User: The target is the bacterial DNA polymerase III chi subunit.

Target sequence: MAELWFYHLERSELERALPPLLEKCLQRGWRALVRCGSSARVDALNASLWTFRDDSFVPHAKDGEPALERQPVVLTTSAANPNGAKALFLVDGAALGEIAAFERACLMFDGRDEAALNQARQRWKEAKAAGLDASYWKEDANGRWERQS

Starting minibinder sequence: GEEEEEEELEKIFNEFLDKAEELFKEKYDKEEQRKFYEENKDVFELIEDPDNLEKFKKVLNKRSRDKYSKKQAELFKMIYKILKLFKQ

Folding the sequences together gives this model.
Amino acid sequence: MAELWFYHLERSELERALPPLLEKCLQRGWRALVRCGSSARVDALNASLWTFRDDSFVPHAKDGEPALERQPVVLTTSAANPNGAKALFLVDGAALGEIAAFERACLMFDGRDEAALNQARQRWKEAKAAGLDASYWKEDANGRWERQS
Amino acid sequence: GEEEEEEELEKIFNEFLDKAEELFKEKYDKEEQRKFYEENKDVFELIEDPDNLEKFKKVLNKRSRDKYSKKQAELFKMIYKILKLFKQ
Repeated sequence: MAELWFYHLERSELERALPPLLEKCLQRGWRALVRCGSSARVDALNASLWTFRDDSFVPHAKDGEPALERQPVVLTTSAANPNGAKALFLVDGAALGEIAAFERACLMFDGRDEAALNQARQRWKEAKAAGLDASYWKEDANGRWERQS
Repeated sequence: GEEEEEEELEKIFNEFLDKAEELFKEKYDKEEQRKFYEENKDVFELIEDPDNLEKFKKVLNKRSRDKYSKKQAELFKMIYKILKLFKQ
């Protein structure tokens, strides 16, 4: 049964907000799939995940690398789930796709971008109309996630 | 050349990780952690450099037979904790 979490970025950039969430998935023993809206976003996140903090370990690979099925985190622009991930992260306007195979899908969007905010609101309405188990989280002043609904 | 240096660094990190895995399998106290740091101080000093730390993380990732491995993350946490406790 998939949970759909909407993450409203208010203060942080995606490159700062995503890695801690991936660390939590790995600590839980989950594999993660990061579905990006562009290859440029894939490349940027691929680089930043190795170095965002010295004390972090977020092993990952991106589209085009060998043996994706063995990777705990895969960055992709496609709809495939090559590493059998339980957690799906939808970033940079990536299509929602079929989420039923995941334990959790996290749609992350920049609330400071009018187009991204409007797209997220539309997806929220569609999710609720479809009866999906959706929740909405917003970044507070301290960069922490606060559930709004 | 540069390729030979990369291969040598990877060998150094793998030999270190073999030792670290042995420490991780046993219950270890602060004295054993200090001894491990001192015996391997040259490698700990290498990974203080962010570029070498990135390479180290990539080597650690390659060692997993199961890439979905909580053990690799726990091993890294142990290694980095030891570094933080005993570096000058």

All structures and binding effects here are computed predictions, not experimental measurements.

The binder's Glu54, in helix 3, rests against the target's Trp50 and Thr51. What does E54D do?

Reply: It is predicted to be deleterious, so the starting design remains the baseline. Aspartate keeps the charge but only grazes both residues, probably because it is one methylene shorter.

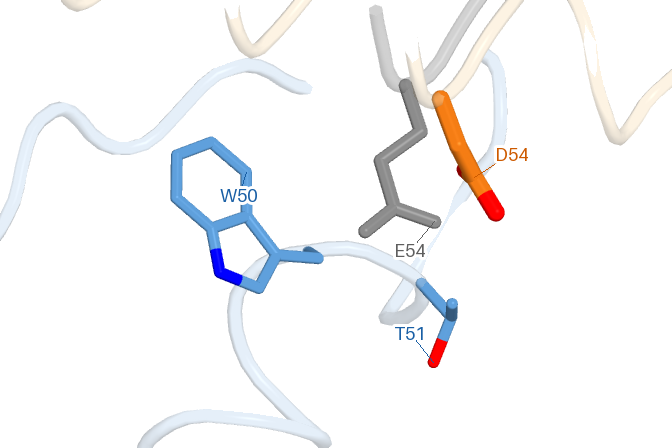
E54D beside the target's Trp50 and Thr51, with the old side chain gray, the new one orange and target residues blue. Only one of the repeated predictions is pictured each time, with dashes for its possible hydrogen bonds; only those that persist from model to model count as bonds in the text.

User: What about K58P, K67R and Y80L? Lys58 touches the target's Trp50, Lys67 brushes its Arg31 and Arg70, and Tyr80 meets its Asp54 and Asp55.

Reply: The prediction is strongly deleterious, and the baseline stays. No reliable binding arrangement emerges. Proline may disrupt helix 3, though its effect is not isolated.

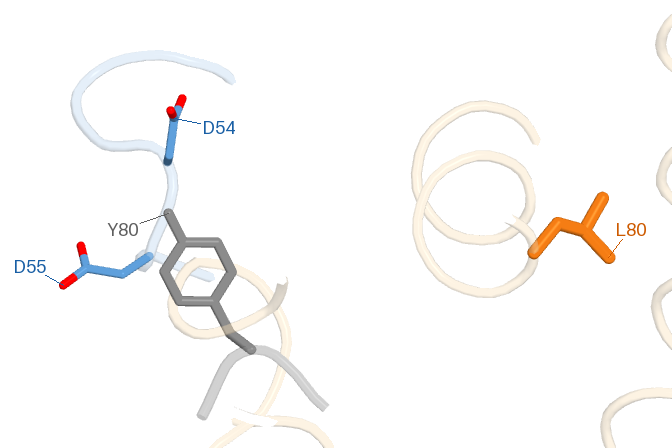
Y80L overlaid on the earlier pose, near the target's Asp54 and Asp55.

User: Ala73, in helix 4, hardly reaches the target's Phe57. How does A73I fare?

Reply: This substitution is predicted to be beneficial and enters the baseline. Ile73 sits against the target's Phe57 and Pro59, with Leu26 alongside. The larger side chain likely fills a hydrophobic space that alanine leaves open.

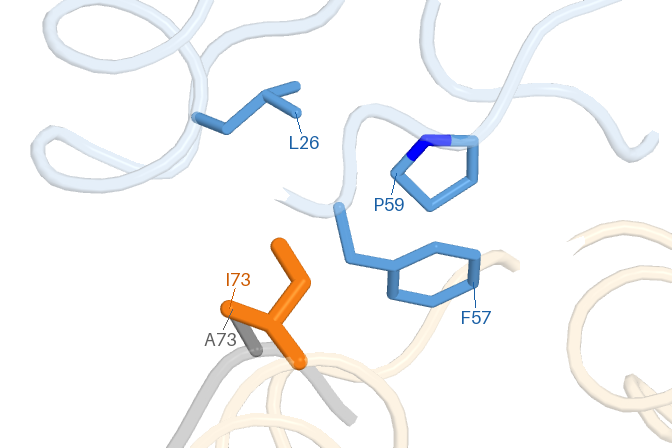
A73I with the target's Leu26, Phe57 and Pro59.

User: Next are K11P in helix 1, D42E in helix 2 and Y68T in a loop. None of the original residues consistently touches the target.

Reply: Together they are predicted to be beneficial, and all three carry forward. Thr68 meets the target's Gly29, while the binder's Lys67 gains packing and a backbone hydrogen bond with the target's Arg31. A smaller residue at 68 may let the loop settle closer, but no single substitution can be credited.

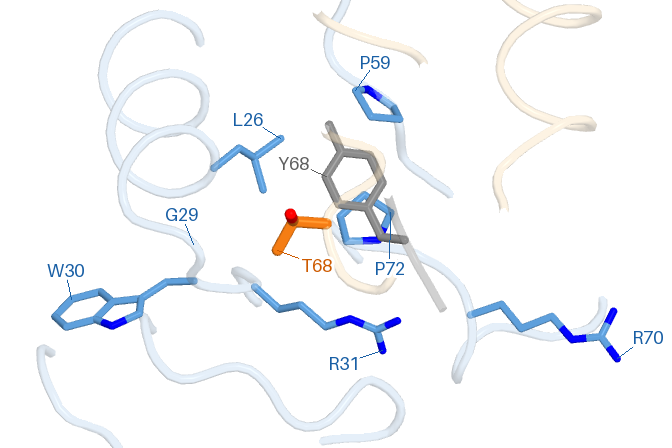
Y68T among target residues including Leu26, Gly29 and Arg31.

User: And E54V, D66E and Q72R? Glu54 contacts the target's Trp50 and Thr51, Asp66 has no stable partner, and Gln72 lies against the target's Phe57.

Reply: This variant is predicted to be strongly deleterious and is dropped. The binder docks differently, with Val54 on the target's Ser56 and neither Glu66 nor Arg72 making lasting contact. Lost packing at position 72 could contribute.

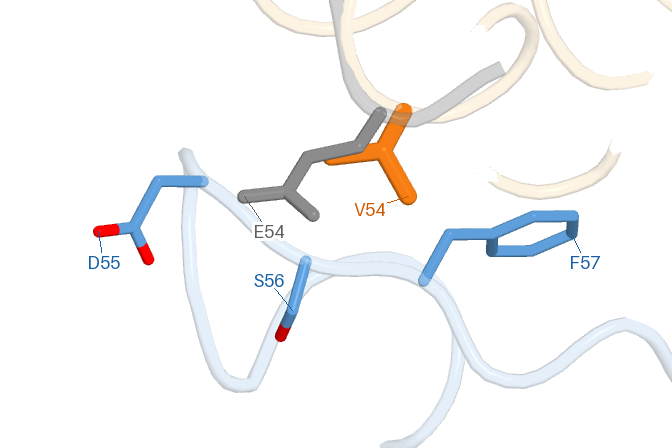
E54V with the old binder overlaid on the new pose, near the target's Asp55, Ser56 and Phe57.

User: What happens with K58L, K67W and T68I? The current residues touch the target's Trp50, Arg31 and Gly29, respectively.

Reply: A strongly deleterious effect is predicted, leaving the baseline unchanged. The binder cannot be placed with confidence. Bulkier loop residues might crowd the target, but the cause is unresolved.

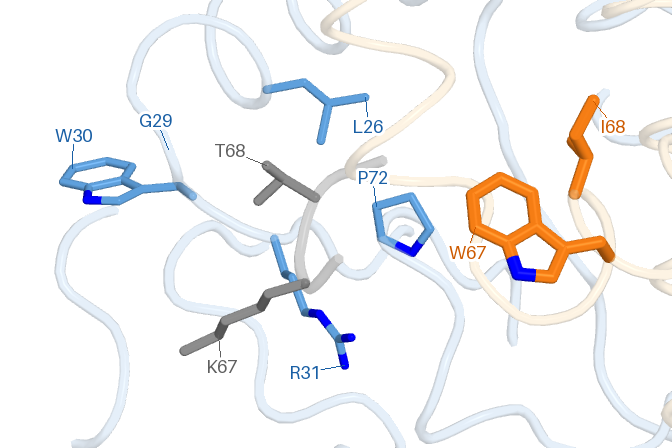
T68I and K67W overlaid on the earlier pose, near the target's Gly29, Trp30 and Arg31.

User: Consider L53V, E54D and T68N. Leu53 leans on the target's Asp54, Glu54 on its Trp50 and Thr51, and Thr68 on its Gly29.

Reply: The combination is predicted to be deleterious and is not kept. Val53 only skims the target's Asp54, and the binder's new aspartate retains Trp50 alone. Asn68 trades Gly29 for faint contact with the target's Arg31 and Pro72. Several small packing losses may add up.

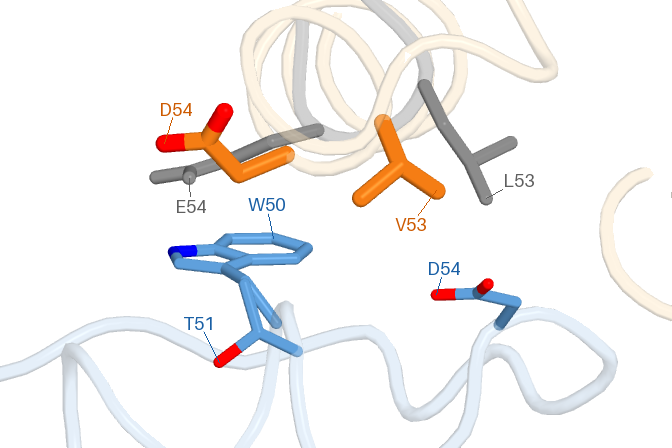
E54D and L53V with the target's Trp50, Thr51 and Asp54.

User: How about E54Y, L60V and Y80M? Glu54 meets the target's Trp50 and Thr51, Leu60 its Phe57, and Tyr80 its Asp54 and Asp55.

Reply: These are predicted to be strongly deleterious, so the baseline holds. Tyr54 keeps only Trp50, Val60 still reaches Phe57, and Met80 keeps only Asp55. The binder's Ile73 also loses the target's Leu26, suggesting a looser fit overall.

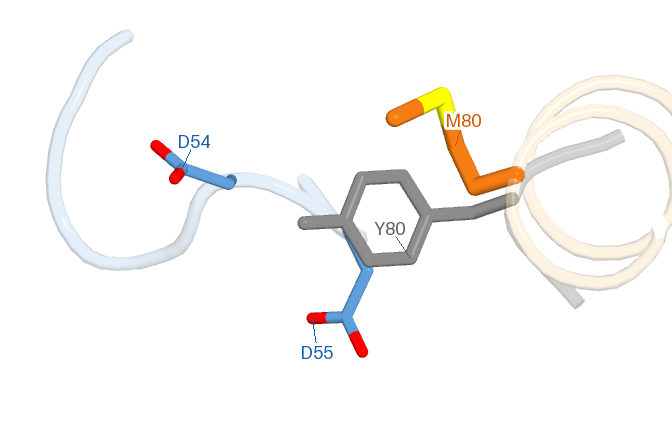
Y80M beside the target's Asp54 and Asp55.

User: What of K58H, S69L and I73L? Lys58 touches the target's Trp50, Ser69 its Pro59, and Ile73 its Leu26, Phe57 and Pro59.

Reply: The variant is set aside, as it is predicted to be deleterious. His58 adds a hydrogen bond to Trp50, Leu73 keeps the same partners, and Leu69 moves to the target's Leu26 and Pro72. However, the binder's Asn61 loses its hydrogen bond to the target's Gln71, and Lys67 separates from the target's Arg31. Those losses may outweigh the gains.

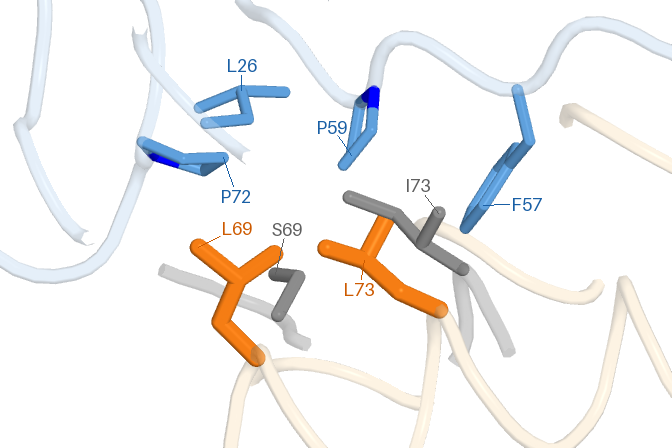
I73L and S69L with the target's Leu26, Phe57, Pro59 and Pro72.

User: The binder's Lys57 hydrogen-bonds to the target backbone at Trp50, Arg53 and Ser56, and lies against Trp50 and Phe57. What does K57L do?

Reply: It is predicted to be strongly deleterious, so lysine stays. Leucine touches both aromatic residues but makes none of those bonds, and the binder's Glu54 loses the target's Thr51. Lysine's amino group probably anchors the binder among backbone carbonyls, which a hydrocarbon side chain cannot do.

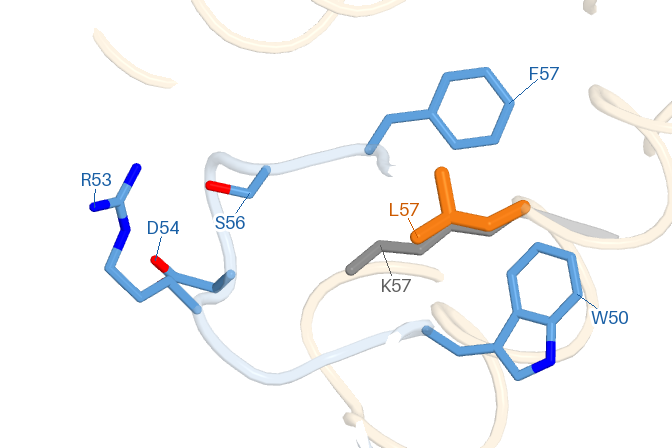
K57L with the target's Trp50, Arg53, Asp54, Ser56 and Phe57.

User: What if E54V is made alone, where glutamate contacts the target's Trp50 and Thr51?

Reply: The predicted effect is neutral, and the baseline keeps Glu54. Valine contacts only Trp50, so the negative charge appears dispensable. Its nonpolar surface may suit the indole ring better than a short, charged aspartate does.

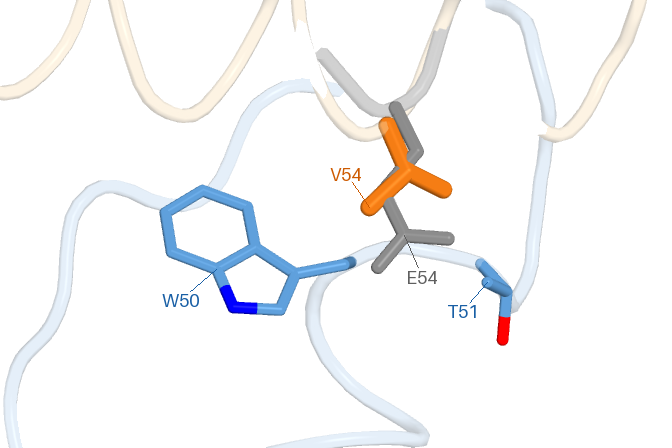
E54V beside the target's Trp50 and Thr51.

User: Take L53N, N61Y and F76N. Leu53 touches the target's Asp54, and Phe76 covers its Asp55, Ser56 and Phe57. Asn61 contacts the target's Trp50, Phe57 and Pro59, and hydrogen-bonds to its Gln71 and the backbone of its His60.

Reply: This set is predicted to be strongly deleterious and is discarded. Asn53 only brushes the target's Thr51 and Asp54. Tyr61 adds the target's Pro72 but loses the His60 bond, while Asn76 keeps Phe57 and bonds to the Asp55 backbone. The binder's Ser69 and Ile73 both leave Pro59. The new contacts seemingly cannot repay the lost packing.

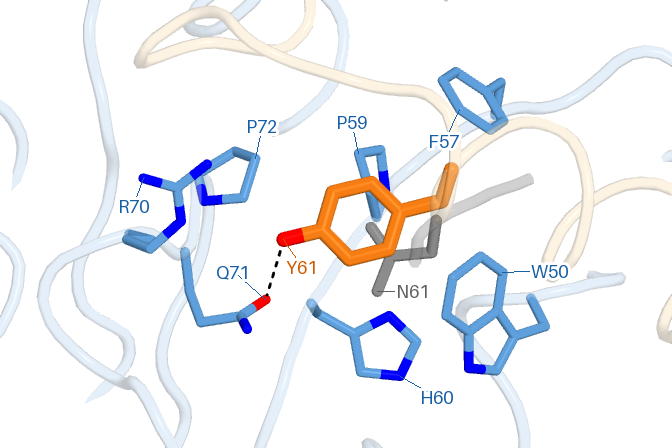
N61Y among target residues including Trp50, Pro59, His60 and Gln71.

User: Asp66, in the binder's loop, has no consistent target contact. How does D66E fare alone?

Reply: It is predicted to be neutral and is not adopted. Glu66 grazes the target's Arg70. The binder's Ser64 and Arg65 gain hydrogen bonds to the target's Gln71 and Arg70, while Asn61 and Lys67 lose theirs to its Gln71 and Arg31, plausibly an even trade. With E54V also neutral, the earlier result for E54V, D66E and Q72R points to Q72R or a combined effect.

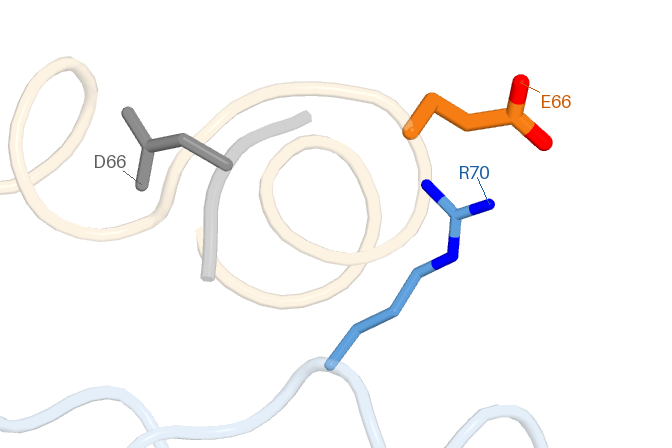
D66E with the old binder overlaid on the new pose, near the target's Arg70.

User: And S69L by itself? Ser69 rests on the target's Pro59.

Reply: Serine stays, because the substitution is predicted to be deleterious. Leu69 contacts the target's Pro72 instead, and the binder's Lys67 and Thr68 lose the target's Arg31 and Gly29. The added bulk likely displaces the loop, consistent with the Arg31 loss in the earlier variant containing S69L.

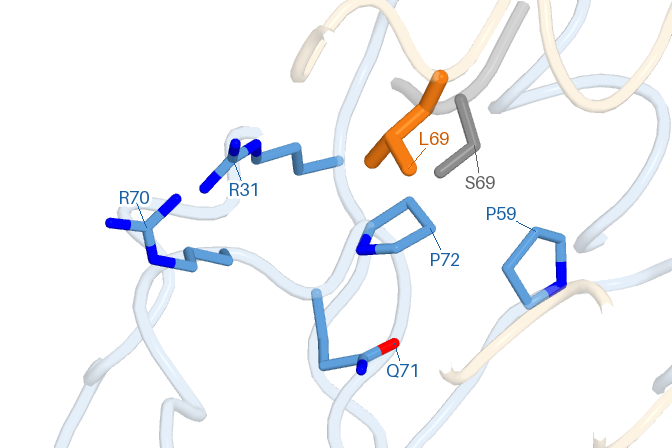
S69L with the target's Arg31, Pro59, Arg70, Gln71 and Pro72.

User: Lys77, in helix 4, lightly touches the target's Gln27. What about K77R?

Reply: The prediction is neutral, and the baseline is unchanged. Arginine makes the same marginal contact, so this position probably contributes little with either residue.

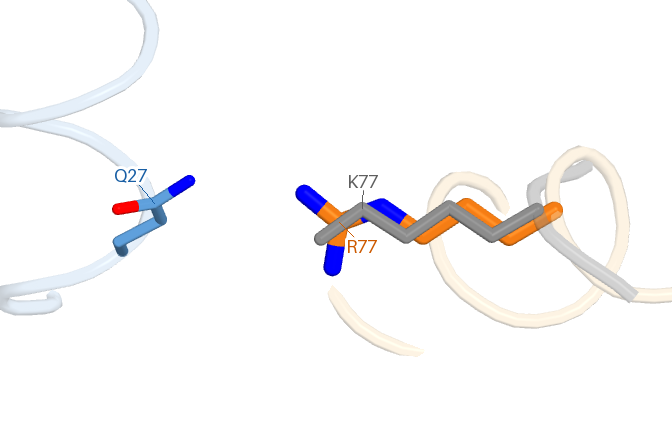
K77R beside the target's Gln27.

User: What does N61S do? Asn61 sits against the target's Trp50, Phe57 and Pro59, with hydrogen bonds to its His60 and Gln71.

Reply: It is predicted to be neutral, and Asn61 is retained. Serine keeps the packing without either bond, suggesting those bonds are dispensable. Elsewhere, the binder's Thr68 gains the target's Leu26, and Phe76 loses the target's Ser56.

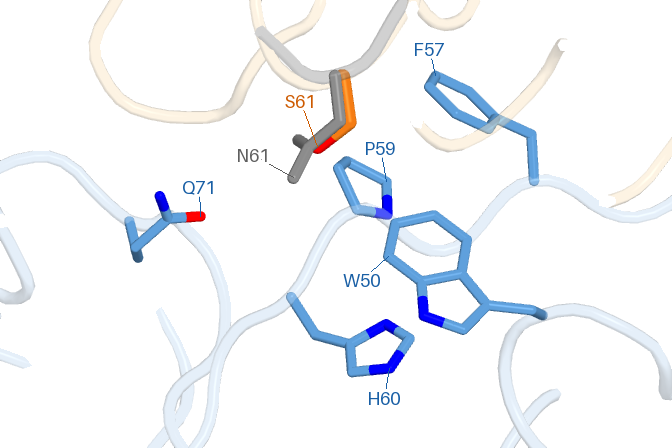
N61S with the target's Trp50, Phe57, Pro59, His60 and Gln71.

User: And K57I? Lys57 bonds to the target backbone at Trp50, Arg53 and Ser56 while touching Trp50 and Phe57.

Reply: A strongly deleterious effect is predicted, and the baseline stands. No dependable bound structure emerges. Like leucine, isoleucine lacks a side-chain hydrogen-bond donor, which plausibly explains both results.

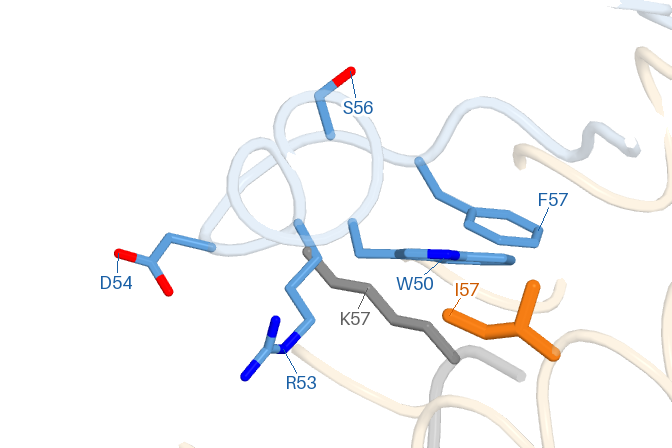
K57I with the target's Trp50, Arg53, Asp54, Ser56 and Phe57.

User: Which design is best overall, and what does this target want from a binder?

Reply: The best design carries A73I, K11P, D42E and Y68T, and is predicted to be far better than the start, with a confidently modelled interface.

Final sequence: GEEEEEEELEPIFNEFLDKAEELFKEKYDKEEQRKFYEENKEVFELIEDPDNLEKFKKVLNKRSRDKTSKKQIELFKMIYKILKLFKQ

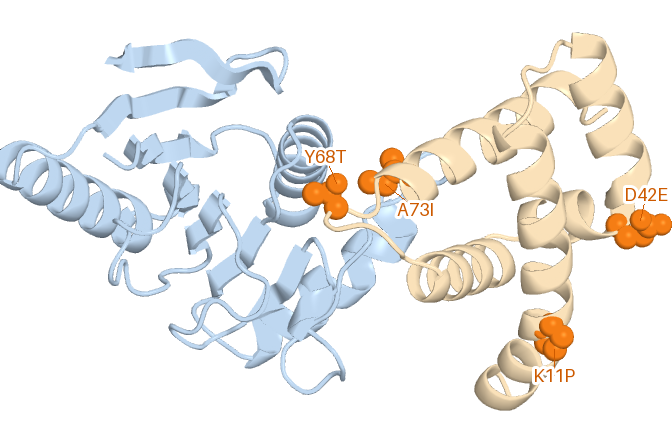
The final complex, with the target pale blue, the binder pale orange and side chains that differ from the start as orange spheres.

The predictions favor a binder whose helices 3 and 4 cover the target's Trp50, Phe57 and Pro59. The clearest preferences are lysine at binder position 57, bonding to the target backbone, and a hydrophobic residue larger than alanine, such as isoleucine, at 73. The binder's Leu53, Lys58, Leu60, Gln72, Phe76 and Tyr80 supply surrounding packing and seem worth keeping, though they change only in combinations. In the loop, compact Ser69 and perhaps Thr68 appear to let Lys67 reach the target's Arg31.

Binder position 54 tolerates valine, 61 serine, 66 glutamate and 77 arginine, without predicted gain. The predictions disfavor aliphatic replacements for Lys57, aspartate at 54 and a bulky leucine at 69.